Mutations in a minibinder against RNA polymerase subunit Rpo4

The starting design is a 94-residue minibinder that lays its second strand alongside a strand of the target, the DNA-directed RNA polymerase subunit Rpo4 from TACK group archaea. Its third and fourth strands rest against the target's helices. All structures are modeled, and the effects on binding are computed estimates that no experiment has tested.

Target sequence: MMDLAERGPQNRRALTLAEVKALVFDRWSSSVESLTLDQRRLLIYLSKFTKVSDPKRAREAVEELMNRFKLKEEHAVMIVNILPEDEEELRAYLFKDYPLLSQQDYKEMLNLLKSLRE

Starting binder sequence: GKLTIIVILLDANGNVLSTLEFDDFESLFEAIKEDPILSKAFKALLNDDDDDDDDDDDDLRLFIIVFDDDDDDDLVYVEPAIKGGNPPFVSVVN

Predicted structure:
């Protein structure tokens, strides 16, 4: 069992917004006074739109979505970042790539996502 | 030095469609070539000679963050607001 196979083939990783926010805030915390306009816009965006703020909780949710519904990491991360509120919104994001997901699958996903809402 | 490159891809409503981390620009460029959605998003950013792309791609937007451990200057690109200041907004690079 090789760790490299779990990292994906193109040296890229899908991140939740909680993880991005943590990285950015940690990186720039000592330079808040000197941030550029674009850096401030990014911080404002991350503060406003990161719906699951704890990066450990967000990553656990991603892993549960992958394990229970066989979602690829990128799709699970997208769903946690967006946090859809109803089945029709959730289906709109997943239907093209996952046409075999059942109505029960969508209901179970929504219950998981509702538990993440803050 | 070690690079960390983060790309956030958004739709016109500000929903985050993709959030990816890369270790170097080569990996980013390979992903752009292989992923049609990334390719479309970067086409408007990387090409300033023609805005007559009639593709109806839902006005994709990009935030790009580069952390360079050898240099104190991090790079950030955030697509600016379209006129009027109304959120959500997309600035299409023409």
């Amino acid at each position: 069992m090789m760790d490299l196979a779990e990292r994906g083939p193109q040296n890229r990783r899908a991140l939740t917004l909680a993880e991005v926010k943590a990285l950015v805030f940690d990186r720039w915390s000592s330079s808040v006074e000197s941030l550029t306009l674009d850096q401030r816009r990014l911080l404002i965006y991350l503060s406003k739109f990161t719906k699951v703020s704890d990066p450990k909780r967000a990553r656990e949710a991603v892993e549960e979505l992958m394990n229970r519904f066989k979602l690829k990491e990128e799709h699970a991360v997208m769903i946690v970042n967006i946090l859809p509120e109803d089945e029709e919104e959730l289906r709109a994001y997943l239907f093209k790539d996952y046409p075999l997901l059942s109505q029960q699958d969508y209901k179970e996903m929504l219950n998981l996502l509702k538990s993440l809402r803050e | 030095g070690k690079l960390t490159i983060i790309v956030i891809l958004l739709d016109a409503n500000g929903n985050v469609l993709s959030t990816l981390e890369f270790d170097d620009f080569e990996s980013l460029f390979e992903a752009i070539k292989e992923d049609p959605i990334l390719s479309k998003a970067f086409k408007a950013l990387l090409n300033d000679d023609d805005d007559d792309d009639d593709d109806d791609d839902d006005d994709l937007r990009l935030f790009i963050i580069v952390f360079d451990d050898d240099d104190d200057d991090d790079l950030v690109y955030v697509e600016p607001a379209i006129k009027g200041g109304n959120p959500p907004f997309v600035s299409v690079v023409n």

Binder T19 and E21 form backbone hydrogen bonds with target L15 and R13. Binder F63, I65, F67 and V76 cover a surface that includes target L23, W28, L42 and Y45, while binder carboxylates pair with target R13 and R27. Each design below mutates the incumbent, the best binder so far, and is compared with it.

The binder is first changed by I6M, at a first-strand residue lying against target L15 and V20. The predicted result for binding is no net effect, and the starting design remains the incumbent. Methionine reaches the same partners, suggesting that either hydrophobic side chain serves here.

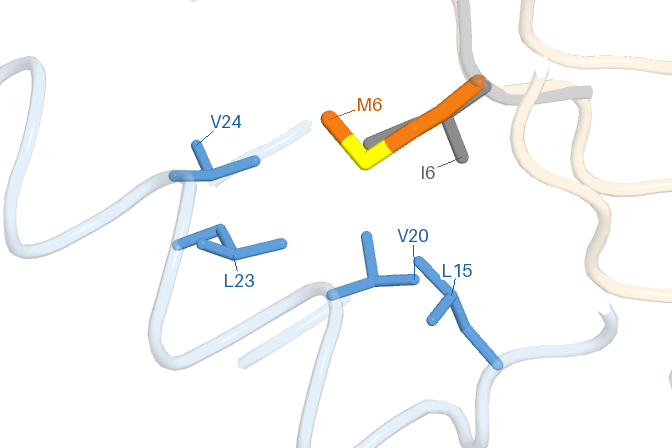
I6M beside target L15, V20, L23 and V24, with the old side chain in gray, the new one in orange and target residues in blue. These views use one predicted model apiece and draw its polar contacts as dashes; a bond that most other predictions lack is treated as absent in the text.

L17H replaces a second-strand leucine that grazes target M78 and Y93. The prediction is a worse binder, and the mutation is dropped. Histidine only brushes M78, and binder N15 loses its contact with target I82 and its hydrogen bond to Y93. The polar ring may unsettle the adjoining loop.

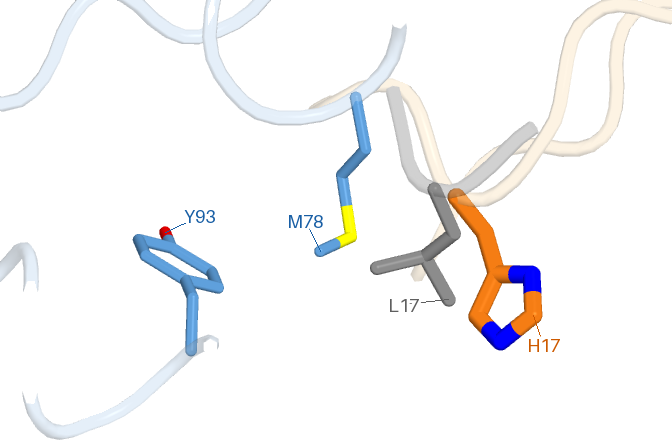
L17H with target M78 and Y93.

Binder E34, in the first helix, is in marginal contact with target Q10. E34T has no predicted effect on binding and is not retained. Threonine finds no stable partner, and the glutamate probably contributed little.

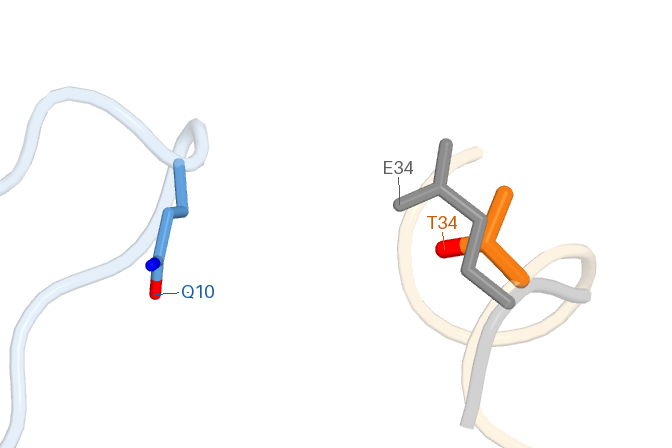
E34T with target Q10.

The next mutation is T19V, where threonine pairs with the backbone of target L15, rests against its side chain and hydrogen-bonds to target N81. Enhanced binding is predicted, and this design becomes the incumbent. Valine keeps the L15 interactions but gives up the N81 bond, while binder S27 gains a hydrogen bond to target N11. Exchanging a hydroxyl for a methyl preserves the branched shape that strands favor and probably suits the nonpolar neighbor better.

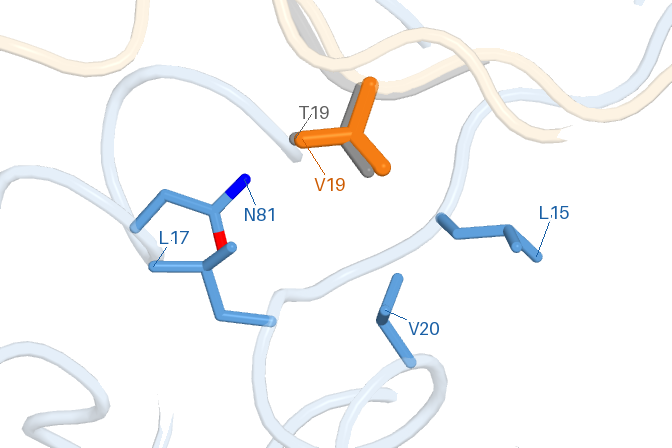
T19V with target L15, L17, V20 and N81.

F67L alters a third-strand residue whose ring lies against target V24, R27 and W28. The models indicate a better binder, which takes over as the incumbent. Leucine contacts L23 and R27, and the binder shifts, bringing its E21 against target R13 and losing the bond between its S27 and target N11. The smaller side chain may let it settle more comfortably against the helix.

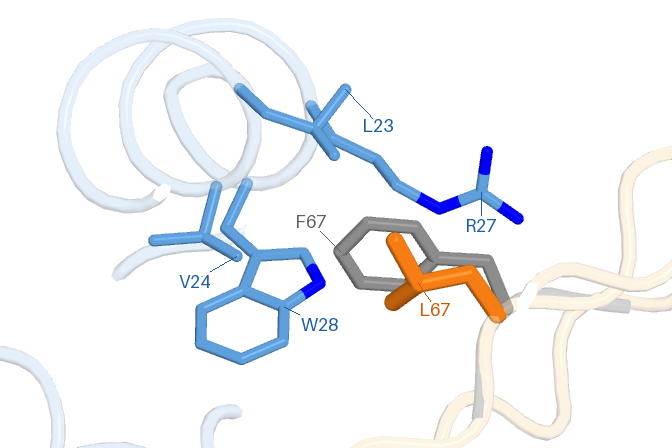
F67L with target L23, V24, R27 and W28.

Binder S27 now has no lasting target contact, and L67 touches target L23 and R27. Together, S27D and L67M leave predicted binding unchanged, and neither is kept. The aspartate skims target Q10 and N11, and methionine preserves the leucine's contacts. Target R27 loses its salt bridge to binder D69 but gains a backbone hydrogen bond from D71, perhaps an even exchange.

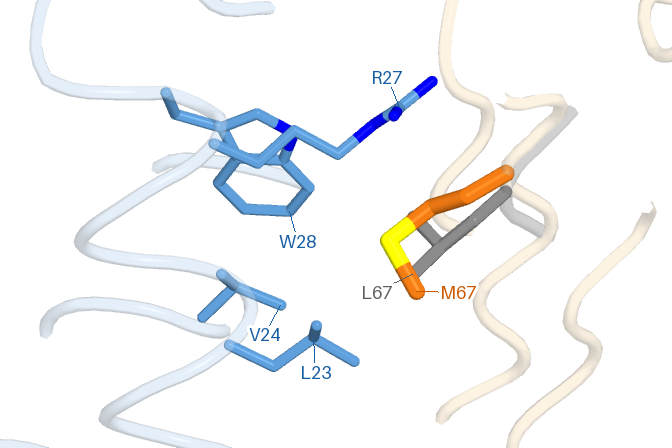
L67M with target L23, V24, R27 and W28.

The binder is then changed by N13K, at a loop residue with no regular partner, and V78I, at a fourth-strand residue touching target D38. Binding is expected to strengthen, and both mutations enter the incumbent. The lysine remains unengaged, whereas isoleucine contacts D38, R41 and L42 and makes a backbone hydrogen bond to D38. Binder I6 also meets target V20. Fuller packing by isoleucine is a plausible cause, although neither mutation is tested alone.

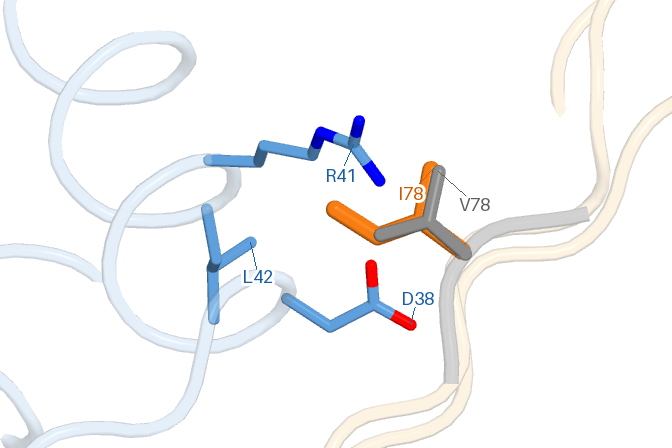
V78I with target D38, R41 and L42.

L20D and E21Y both fall in the pairing strand, where leucine contacts target R12 and A14, and glutamate lies against R13 and L15 and forms a salt bridge with R13. The prediction is no change in binding, so the incumbent stands. Aspartate gains a salt bridge to R12 but loses A14, while tyrosine keeps the packing and backbone bond without the R13 salt bridge. These changes may offset each other.

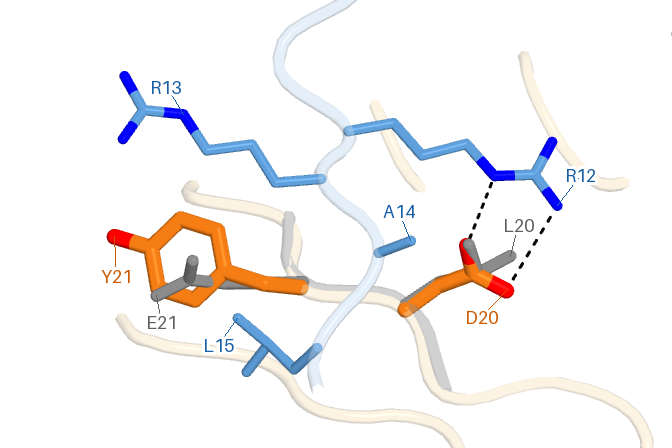
L20D and E21Y with target R12, R13, A14 and L15.

Binder N15 sits in a loop, touching target I82 and hydrogen-bonding to Y93. N15K has no appreciable effect on modeled binding and is set aside. Lysine keeps I82 and trades the hydrogen bond for a salt bridge to target E89. It also approaches target K51, whose positive charge may cancel any benefit.

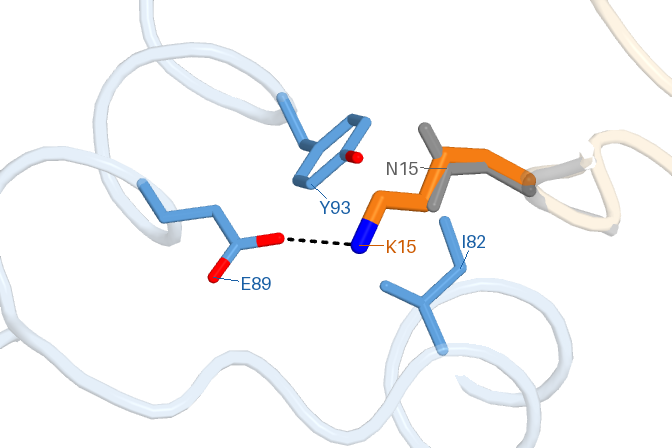
N15K with target I82, E89 and Y93.

The binder is changed by L10V, shortening a first-strand side chain that rests on target Y45. No net effect on binding is predicted, and leucine stays. Valine scarcely reaches the ring, so this contact appears to matter little.

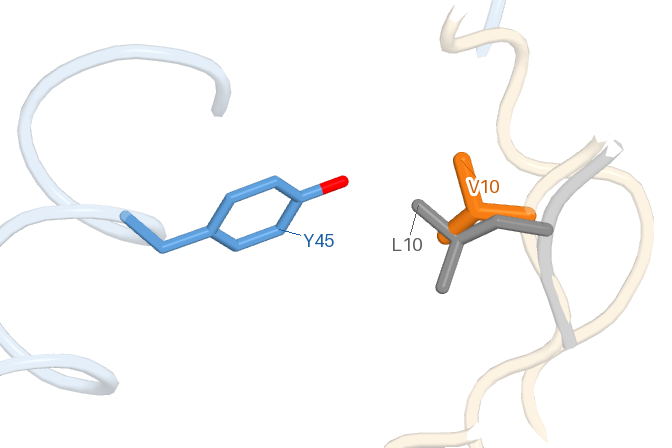
L10V with target Y45.

D23N and D74I remove two loop carboxylates. D23 forms a salt bridge with target R13, while D74 lies against target R27 and W28, forming a salt bridge with the former and a hydrogen bond with the latter. The computed outcome is a worse binder, and the pair is discarded. Neither replacement holds a target contact. Binder D73 takes over the polar bonds to R27 and W28, but binder L67 loses target L23, and V76 loses W28 and D38. Lost charge pairing and disturbed packing could both contribute, and the two mutations cannot be separated.

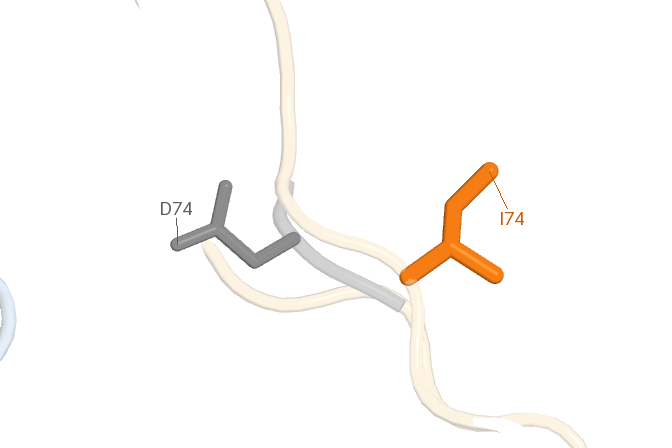
D74I, with the old binder laid onto the new pose and no target residue near enough to draw.

Binder E26, in the first helix, makes no persistent target contact. E26A does not alter predicted binding and is not adopted. Alanine is equally unengaged, as fits a position outside the interface.

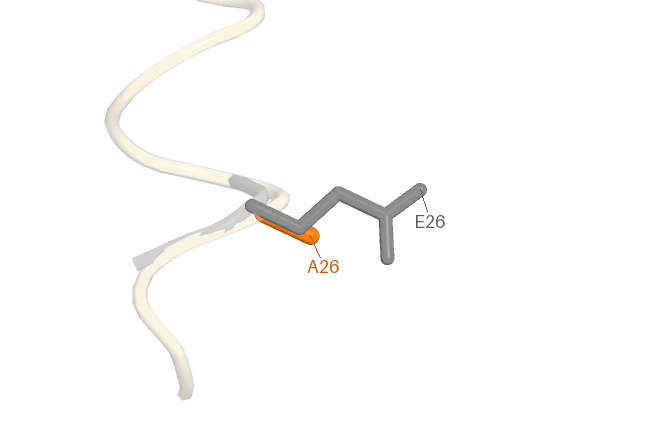
E26A, with no target residue near enough to draw.

The next design combines V19I, at the valine paired with target L15, and D35N, at a loop aspartate that forms a salt bridge with target R12. Binding is predicted to be impaired, and the incumbent is retained. Isoleucine keeps L15 and also reaches target L17 and V20, but binder I6 loses V20 and binder L20 loses target A14. Asparagine does not hold R12. Crowding by isoleucine, the missing salt bridge, or both may be responsible.

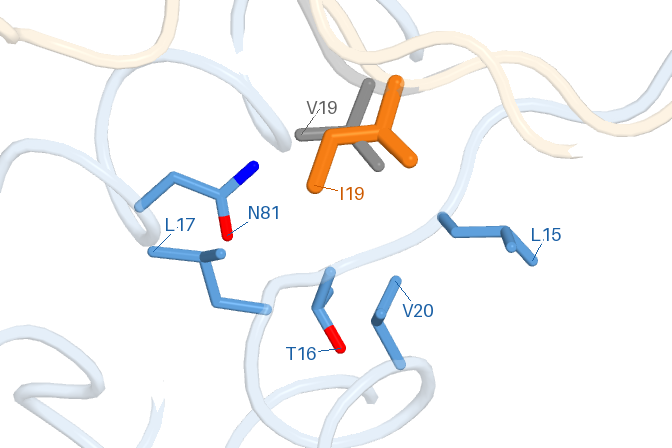
V19I with target L15, T16, L17, V20 and N81.

L67F and V76I enlarge two strand residues. In the incumbent, L67 contacts target L23, R27 and W28, and V76 contacts W28, D38, Q39 and L42. The models give a worse binder, and neither mutation is kept. Phenylalanine adds target V24, but isoleucine loses L42, and binder D74 no longer nestles against R27 and W28. Excess bulk would agree with the earlier advantage of leucine at 67, although V76I may share the cost.

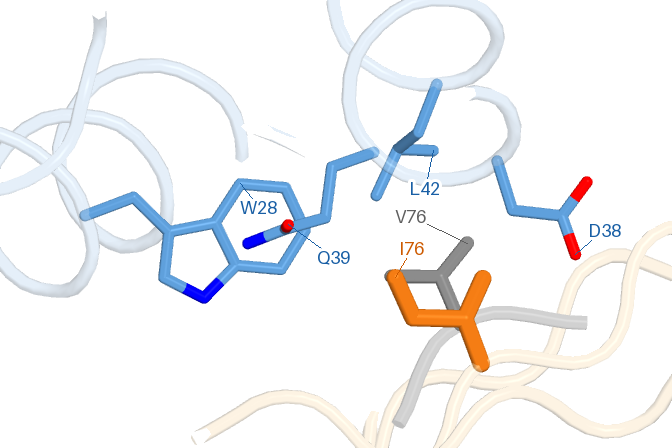
V76I with target W28, D38, Q39 and L42.

Binder D68, in the third strand, makes a backbone hydrogen bond to target R27. D68R weakens predicted binding and is dropped. That bond survives, and binder F89 gains contact with target Y45, so the contacts do not explain the result. Reversing a charge near R27 may weaken the attraction of this acidic segment.

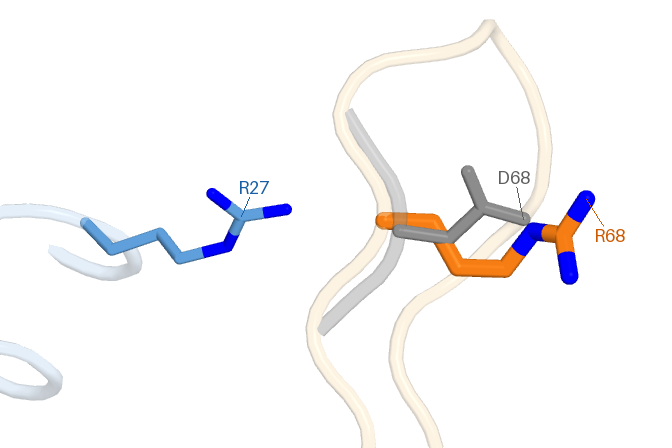
D68R with target R27.

The binder is changed by F22Y, at a second-strand ring lying against target R12. The estimate for binding is no net effect, and phenylalanine stays. Tyrosine keeps the contact, its hydroxyl apparently adding nothing, while binder I6 loses target V20.

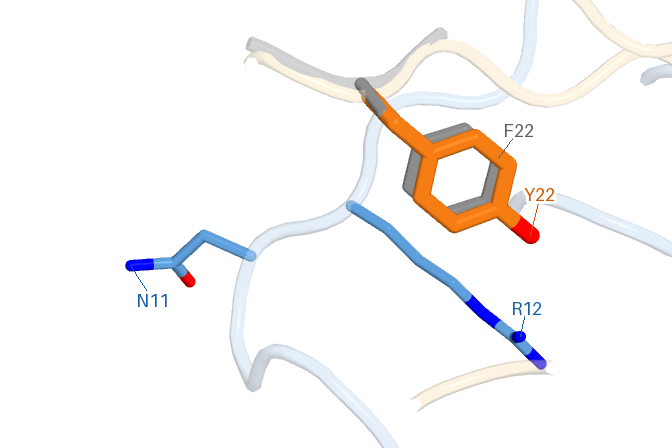
F22Y with target N11 and R12.

V92L and N94Q lie at the binder's C terminus, where valine touches target F49 and asparagine has no regular partner. Predicted binding shows no change, and the incumbent stands. Neither new residue engages the target, but binder I82 and K83 reach target R41 and binder N86 reaches D38, possibly compensating for the loss of F49.

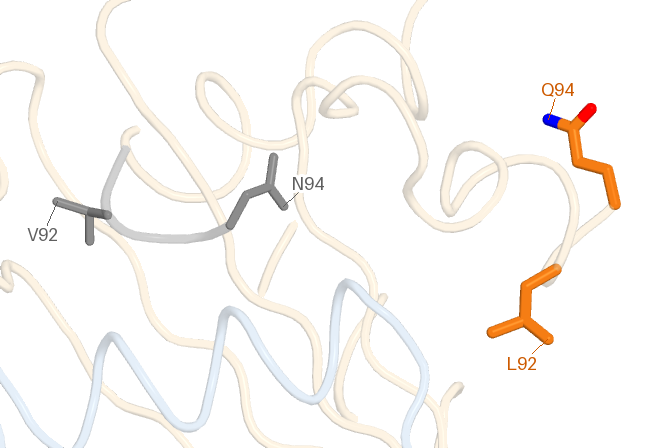
V92L and N94Q, with the old binder laid onto the new pose and no target residue near enough to draw.

The best design overall carries N13K, T19V, F67L and V78I. It is predicted to bind far better than the starting design, and its interface is modeled with confidence.

Final binder sequence: GKLTIIVILLDAKGNVLSVLEFDDFESLFEAIKEDPILSKAFKALLNDDDDDDDDDDDDLRLFIIVLDDDDDDDLVYIEPAIKGGNPPFVSVVN

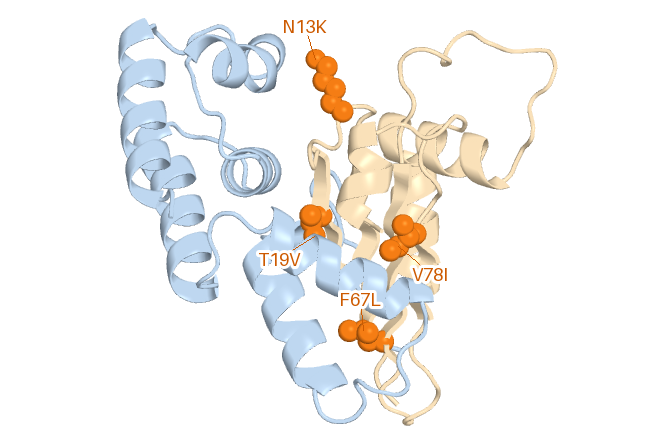
The whole final complex, with the target in pale blue, the binder in pale orange and side chains that differ from the start as orange spheres.

Against Rpo4, the predictions favor a binder strand that pairs with target R13 and L15 through positions 21 and 19, with valine preferred to threonine at 19. On the helical surface they favor moderately sized aliphatic side chains: leucine at 67 against target L23, R27 and W28, valine at 76 against W28 and L42, and probably isoleucine at 78 against D38, R41 and L42. Around these, they favor keeping binder aspartates at 23 for target R13, at 35 for R12, and at 68, 69 and 74 near R27, although only D68 is tested alone. Binder positions 6, 10, 15, 22, 26 and 34 tolerate the substitutions tried. The models disfavor histidine at 17, phenylalanine at 67, arginine at 68 and, less certainly, isoleucine at 19 or 76 and the removal of carboxylates that face the target's arginines.